# Mutating a minibinder against an RNase H type-1 domain-containing protein

The target was an RNase H type-1 domain-containing protein.

Target sequence: MAEVTQVRPDLQDAALPNSELVWYTDGSSFVIDGVRRAGTAVVDQGGNIIWSASLSPGTSAQKAELIALAEALEPAEGRRVTVYTDSRYAFGTVHVHGAIYRERGFVTAEGKALRNLPEVRRLLMAVQMPRAVAVVHIPGHQFAQTPEAEGNR

Starting binder: SERARELRRIIARLSRPDALTPEERRELIKKLRRFLAENAGDPTISPNLRAKGLKAIIAYVMEEEARRARRQ

Here is the predicted structure of the unmutated complex.
């Protein structure tokens, strides 16, 4: 039996050459007046909000990251979309682990339930919806405080 | 590019939260939103740099939504 390597055969990890939509996602947690909150957002290249949501208190950063990526993919149904994420976890879920999760029935190699299973399932369904899709990782914690980081000097 | 340098300067100011009053931060976010909208198609602004600017906008928006919800 052939090894399963991708959730969809045309999934790209670099920007599509002919994207109709170029969107950026973020899912994060933050502290407001001593209370930990979580939220998600999807924006276009000009900073227009495509979607945003406040998540339940106590939602982990990893859950928020998965939700944010799914929220970018679902409205791109039938469209050619490039989605940028700073989450290696969400990136790895769709590019590296997703096909195997589906094949095993969403368990770890040890047969235990997968962490964040509802969010993982939603994301893996969402990635099927665009007509063409790229999910591209960009470093979110890279400190680019000098021109040397850009290599333009 | 000059546009990429201006964007980096705006991002740098926003990354020092104790250096800005709430009003100063709000005005700088407005400036950032206008800048990104005016330069949405500028290829000299890398996706990585654009994402940093967009992330600052997102953080501000999510924080303001959380504050409003808490007061209600």
């Amino acid at each position: 039996m052939a090894e399963v390597t991708q959730v969809r055969p045309d999934l790209q990890d670099a920007a599509l050459p002919n994207s109709e939509l170029v969107w950026y996602t973020d899912g994060s947690s933050f502290v407001i007046d001593g209370v930990r909150r979580a939220g998600t957002a999807v924006v276009d290249q000009g900073g227009n909000i495509i979607w945003s949501a406040s998540l339940s208190p106590g939602t982990s950063a990893q859950k928020a990251e998965l939700i944010a990526l799914a929220e970018a993919l679902e409205p791109a149904e039938g469209r050619r979309v490039t989605v940028y994420t700073d989450s290696r976890y969400a990136f790895g879920t769709v590019h590296v682990h997703g096909a195997i999760y589906r094949e095993r029935g969403f368990v770890t190699a040890e047969g235990k339930a997968l962490r964040n299973l509802p969010e993982v399932r939603r994301l893996l369904m969402a990635v099927q919806m665009p007509r063409a899709v790229a999910v591209v990782h960009i470093p979110g914690h890279q400190f680019a405080q000098t021109p040397e980081a850009e290599g333009n000097r | 590019s000059e546009r990429a340098r201006e964007l980096r300067r705006i991002i740098a100011r926003l990354s020092r939260p104790d250096a800005l009053t709430p009003e100063e931060r709000r005005e700088l976010i407005k400036k950032l939103r206008r800048f990104l909208a005016e330069n949405a198609g500028d290829p000299t602004i890398s996706p990585n740099l654009r994402a940093k600017g967009l992330k600052a906008i997102i953080a501000y928006v999510m924080e303001e939504e959380a504050r409003r919800a808490r007061r209600q």

All structures and changes in binding described here came from computation, and none was measured.

## L54K

The first candidate, L54K in the binder's third helix, scored far below the starting design. Leu54 had rested against the target's Tyr24 and Val43, and with lysine the binder could not be placed reliably. Burying a charge against these largely nonpolar strand residues was probably too costly. The starting design remained the baseline, which changed only when a candidate outscored it.

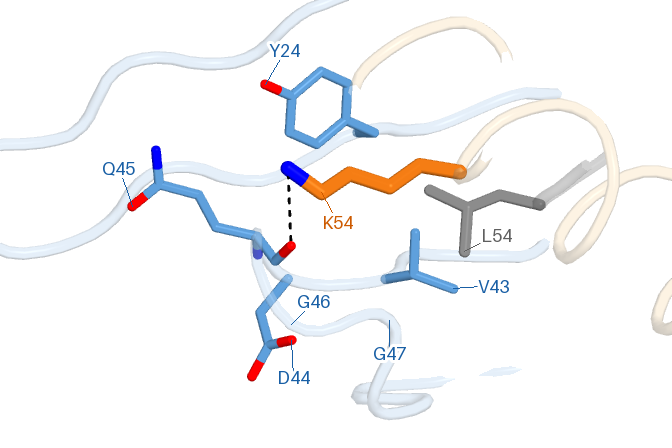
L54K, with the old side chain in gray, the new one in orange and target residues, including Tyr24 and Val43, in blue. Throughout, dashed lines are the polar contacts of just the one model drawn; only those that persist from model to model count as bonds in the text.

## R67K

Farther along helix 3, R67K left predicted binding about the same. Arginine had leaned on the target's Ile32, while the shorter lysine found no lasting partner, suggesting that this contact was dispensable.

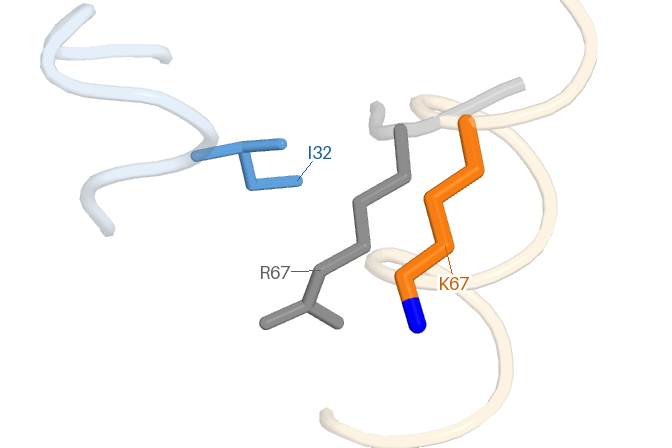
R67K beside the target's Ile32.

## K52M

K52M, also in helix 3, scored level with the baseline. Lysine had only grazed the target's Gln142 and Ala144. Methionine settled against the target's His141, the binder shifted, and its Ile11 met the target's Phe143, but the added packing brought no net gain.

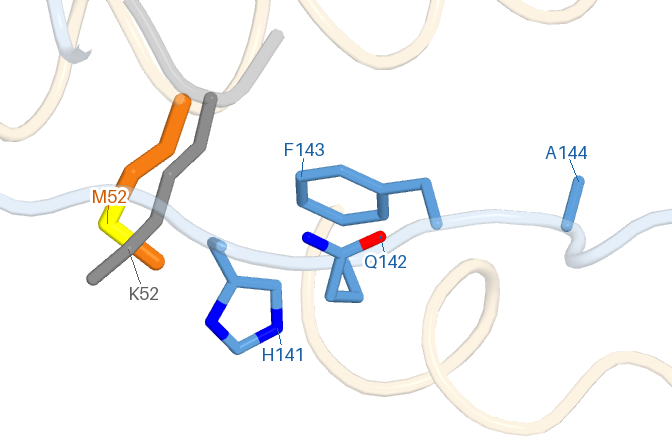
K52M near target residues His141 through Ala144.

## R50Y/K55N

The helix 3 pair R50Y/K55N was predicted to weaken binding. Tyr50 kept arginine's hydrogen bond to the backbone of the target's Gln45 but lost its packing against Tyr24. The short, neutral Asn55 gave up lysine's contact with the target's Asp26 and its salt bridge to Asp86. Removing a positive charge from this acidic patch was a plausible cause, though neither mutation was tested alone.

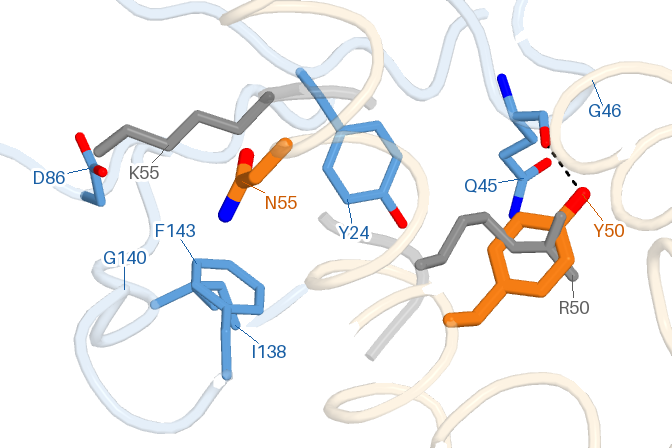
R50Y/K55N with target residues including Tyr24, Gln45 and Asp86.

## K52H

The calculation was indifferent to K52H. Histidine skimmed the target loop from Pro139 to His141, engaging it as lightly as lysine had. A backbone hydrogen bond between the binder's Ala37 and the target's Gly46 disappeared without evident cost.

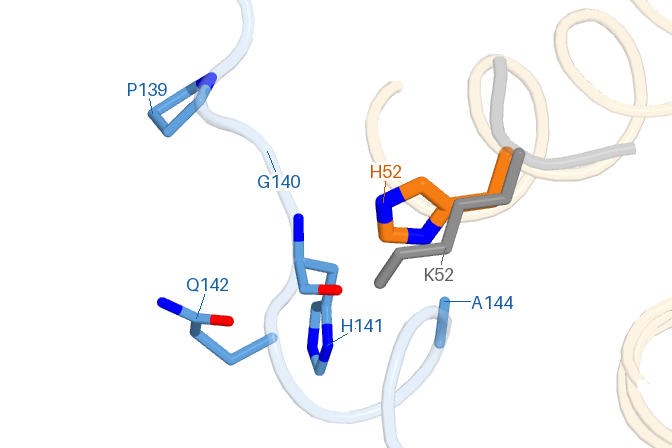
K52H alongside target residues including Pro139, Gly140 and His141.

## R8N

In helix 1, R8N made no appreciable difference to the score. Arginine had just brushed the target's Asn152, and asparagine made no consistent contact, so there seemed to be little to lose.

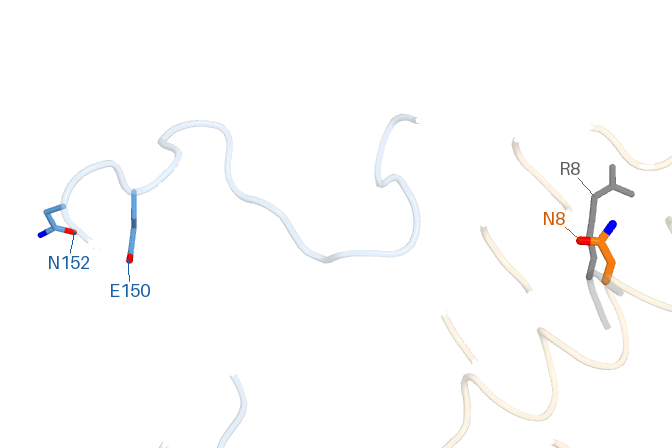
R8N with the target's Glu150 and Asn152.

## A40R/R50K

A40R/R50K, pairing a loop mutation with one in helix 3, scored about even with the baseline. Arg40 scarcely reached the target's Gln45, and Lys50 lost arginine's contacts with the target's Tyr24 and Gln45. That tolerance hinted that K55N had been the costlier half of R50Y/K55N, although tyrosine and lysine need not behave alike at position 50.

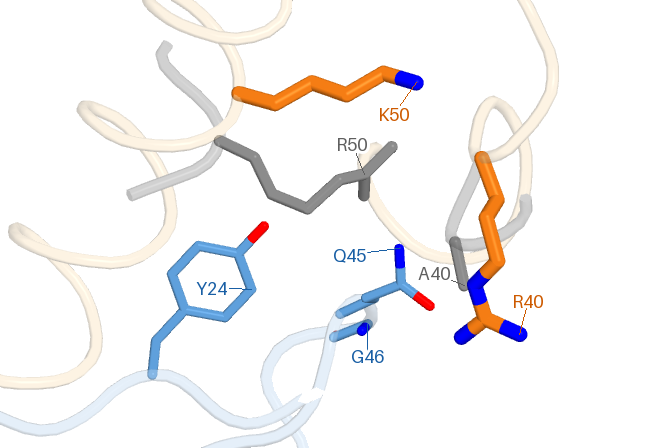
A40R/R50K near the target's Tyr24, Gln45 and Gly46.

## L36K/R70V

The calculation disfavored L36K/R70V, which altered helices 2 and 3. Leu36 had sat against the target's Gly46, which lysine hardly touched. Val70 lay against the target's Arg37, removing a close pairing of positive charges but sacrificing a salt bridge to Asp33 and a hydrogen bond to the Ile32 backbone. The binder's Ala37 and Arg50 also lost their hydrogen bonds to the target. Either mutation could have been responsible.

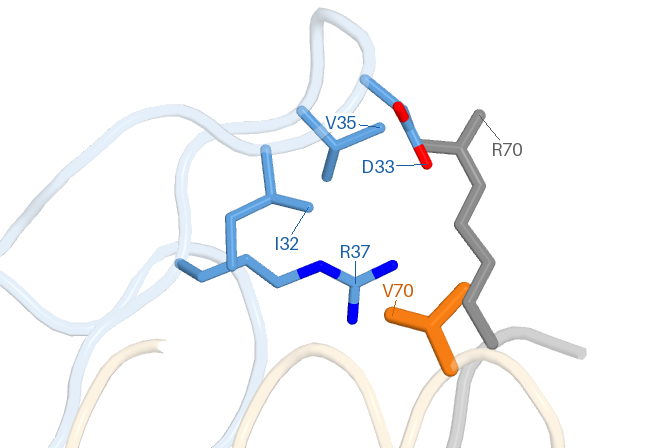
R70V among the target's Ile32, Asp33, Val35 and Arg37.

## L36R

On its own, L36R was predicted to diminish binding sharply. Where leucine had covered the target's Gly46, arginine left the complex without a dependable arrangement. Glycine exposes backbone that a nonpolar side chain can approach closely, and both candidates with a positive charge at position 36 were consistent with a preference for such packing.

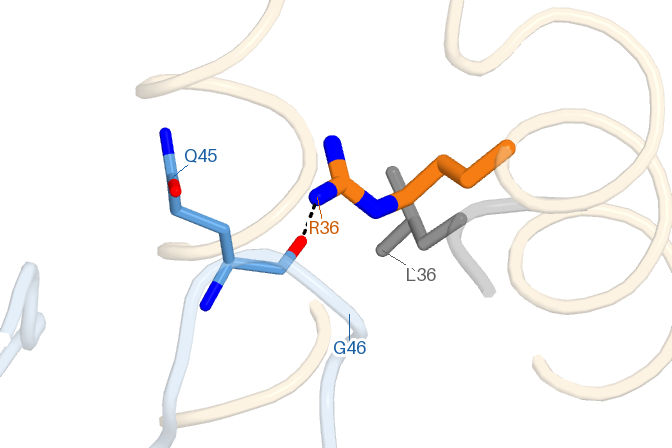
L36R next to the target's Gln45 and Gly46.

## A40T

The loop mutation A40T had essentially no predicted effect. Threonine turned alanine's glancing contact with the target's Gln45 into fuller packing, while the binder's Ala37 lost its hydrogen bond to the target's Gly46. These changes may have cancelled out, or both may have been minor.

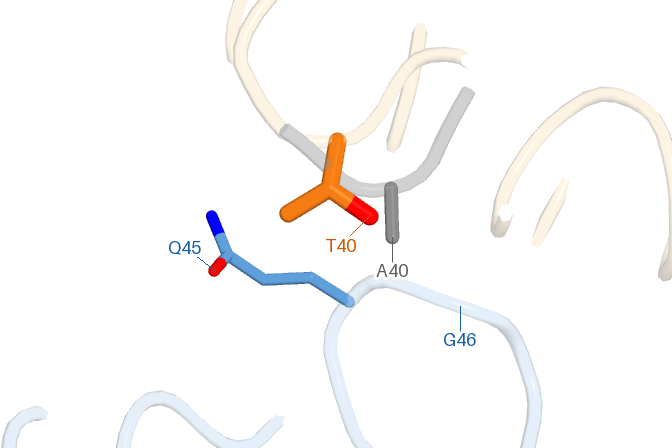
A40T with the target's Gln45 and Gly46.

## L54F

L54F scored on a par with the baseline. Phenylalanine preserved leucine's contacts with the target's Tyr24 and Val43 and extended to Gln45 and Gly47. The binder's Arg33 gained a hydrogen bond to that target loop, while its Ala37 and Arg50 lost theirs. The site apparently accepted a somewhat larger hydrophobic group without rewarding it.

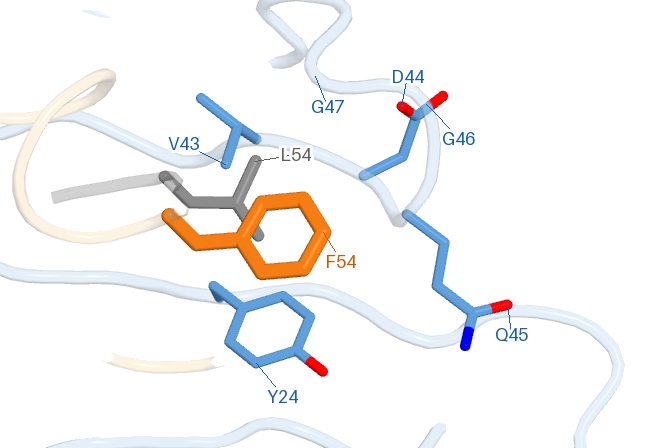
L54F beside the target's Tyr24 and Val43 through Gly47.

## L49K

Predicted binding held steady with L49K, early in helix 3. Neither side chain engaged the target consistently, which probably explained why a charge was tolerated here. A new hydrogen bond from the binder's Glu65 to the target's Ser52 brought no clear benefit.

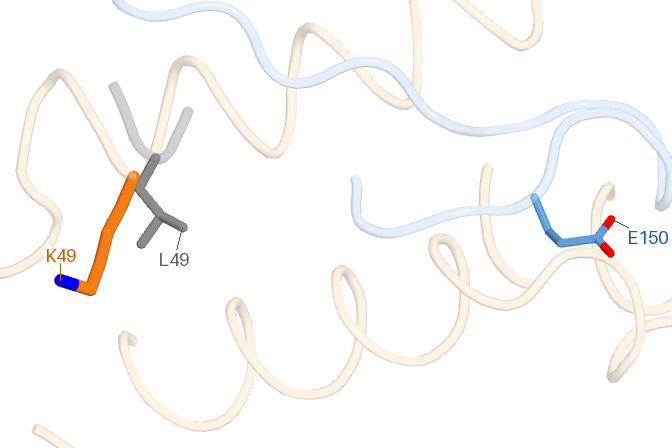
L49K and the target's Glu150.

## S15R

S15R, in helix 1, was predicted to strengthen binding. Neither serine nor arginine made a persistent contact with the target, so the contacts did not explain the gain. Longer-range electrostatics or an effect on the binder's own fold were possibilities only. This candidate became the new baseline.

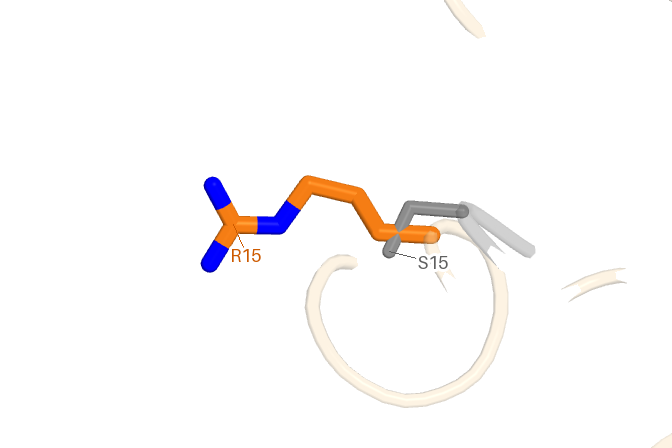
S15R, with no target residue close enough to be drawn.

## L54K on the S15R background

With Arg15 in place, L54K was again predicted to destabilize the complex severely. Leucine's fit against the target's Tyr24 and Val43 gave way to an uncertain binding geometry, reinforcing the inference that this patch could not accommodate a charge.

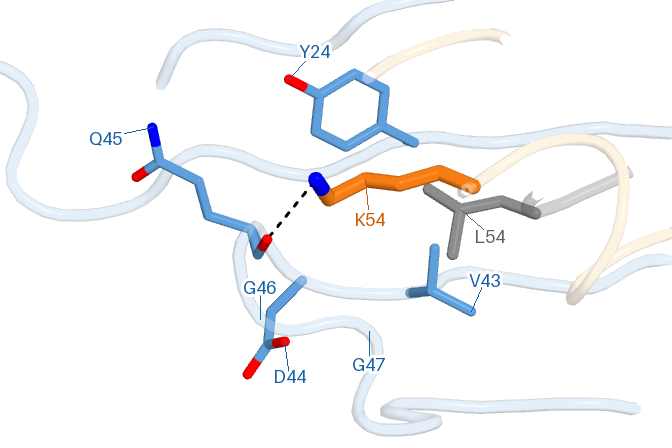
L54K with target residues including Tyr24 and Val43.

## L54W

L54W scored far below the baseline. Tryptophan still reached the target's Tyr24 and Val43 and spread across Gln45 to Gly47, but the binder moved. Its Leu36 and Ala37 came away from the target's Gly46, and its Pro47 left the target's Tyr84. Since phenylalanine had been tolerated, the larger indole ring probably exceeded the available room, gaining local contacts at its neighbors' expense.

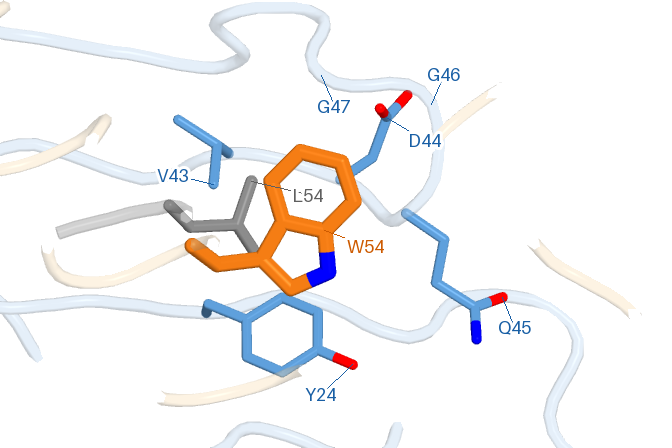
L54W beside the target's Tyr24 and Val43 through Gly47.

## A56W

The calculation favored A56W in helix 3. Alanine had made no regular contact with the target, whereas tryptophan reached Phe143 in a target loop. Aromatic rings can bury considerable nonpolar surface against each other, and here the added bulk seemed to fill unused space. A56W joined S15R in the baseline.

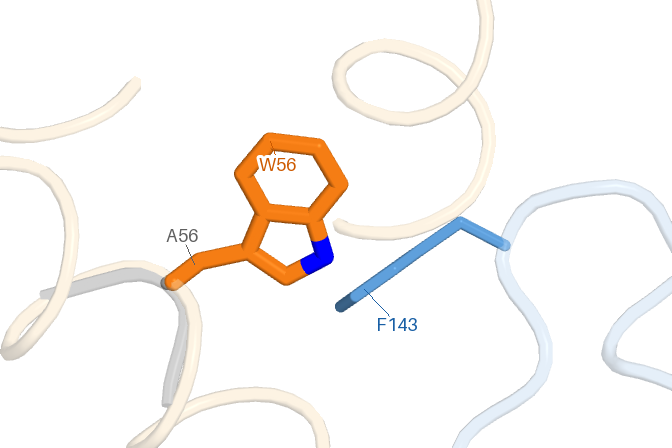
A56W with the target's Phe143.

## E63V/R70A

Toward the end of helix 3, E63V/R70A was predicted to boost binding. In the baseline, Glu63 had lain against the target's Ile32, and Arg70 against the target's Asp33. Val63 only brushed the target's Ile32 and Ala149, and Ala70 hardly reached its Arg37.

Lighter contacts did not readily explain the gain. Removing a positive charge near the target's Arg37 might have helped, as might alanine's preference for helices, but neither mutation could be credited separately. Both were carried forward.

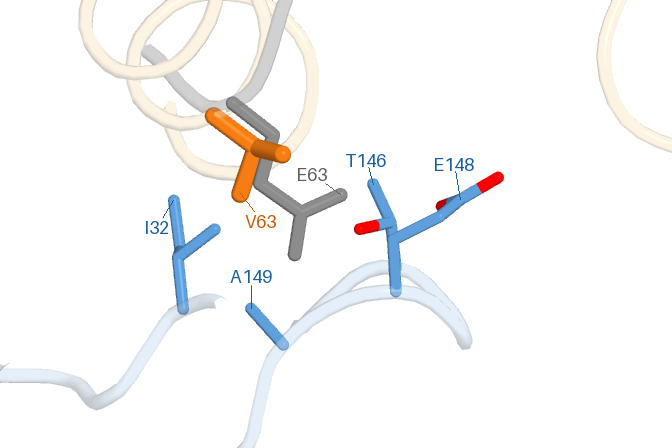
E63V among the target's Ile32, Thr146, Glu148 and Ala149.

## A37G/M62I

A37G/M62I, in helices 2 and 3, roughly matched the baseline's score and was not kept. Gly37 retained the hydrogen bond to the target's Gly46, which required only backbone atoms. Ile62 covered the target's Phe30, Gly39 and Thr40 as methionine had, exchanging Asp26 for Ala41. One hydrophobic side chain appeared to stand in for the other.

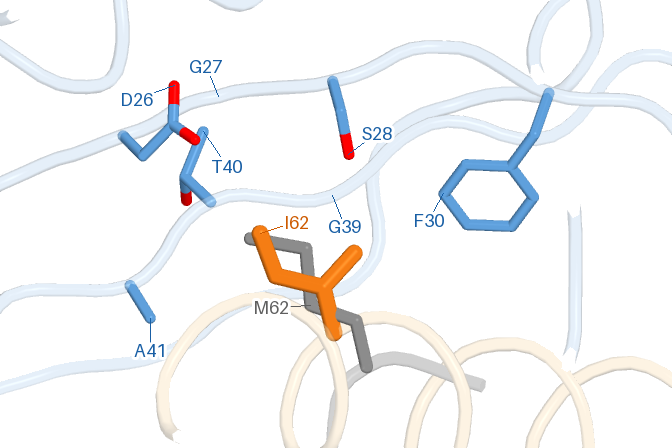
M62I with target residues including Phe30, Gly39, Thr40 and Ala41.

## I57E

I57E, in helix 3, was predicted to weaken binding. Isoleucine had only grazed the target's Gly47, and glutamate made similarly faint contact with Gly47 and Ile49, so the contacts offered little explanation. A charge in a partly sheltered spot, or poorer packing within the binder, might have been the cause.

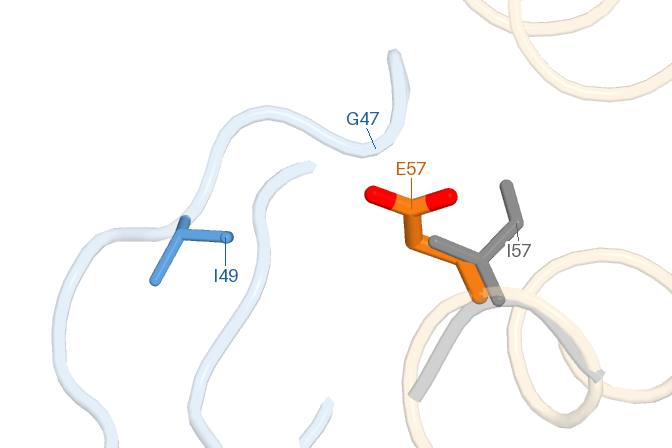
I57E near the target's Gly47 and Ile49.

## The resulting design: S15R/A56W/E63V/R70A

The best design carried S15R/A56W/E63V/R70A and scored far above the start, with a confidently predicted interface.

Final binder: SERARELRRIIARLRRPDALTPEERRELIKKLRRFLAENAGDPTISPNLRAKGLKWIIAYVMVEEARRAARQ

In its model, helix 3 lay across the target's strands. Trp56 now rested against the target's Ala144, next to its earlier partner Phe143. Farther along that loop, the binder's Tyr60, Arg25 and Arg67 met the target's Thr146, Pro147 and Glu148, respectively.

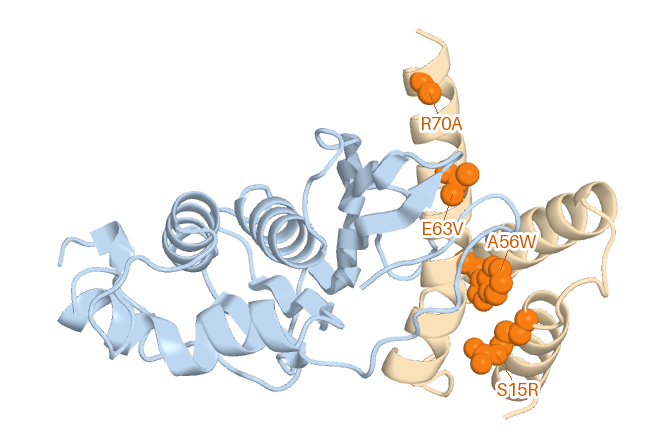
The whole final complex, with the target in pale blue, the binder in pale orange and the mutated side chains as orange spheres.

## What this target wants from a binder

The predictions favored a hydrophobic helix face, with the binder's Ala51, Leu54, Ile58 and Met62 covering the target's Tyr24, Val43, Ala41 and Phe30. Position 54 needed a nonpolar side chain of moderate size, leucine or phenylalanine, while position 62 appeared to accept methionine or isoleucine. Beside that face, the calculations supported keeping Leu36 near the target's Gly46 loop, and probably Lys55, which ended up forming salt bridges with the target's Asp26 and Asp86.

Predicted gains came from outside this core: tryptophan at 56 facing the target's Phe143 and Ala144, the smaller, uncharged pair Val63 and Ala70, and, for unclear reasons, arginine at 15. The substitutions tried at binder positions 8, 40, 49, 52 and 67 mattered little.

The predictions argued against lysine or tryptophan at binder position 54, a positive charge at 36, glutamate at 57 and the R50Y/K55N pair. Extra contacts alone were a poor guide, especially when the bulk that made them displaced the rest of the interface.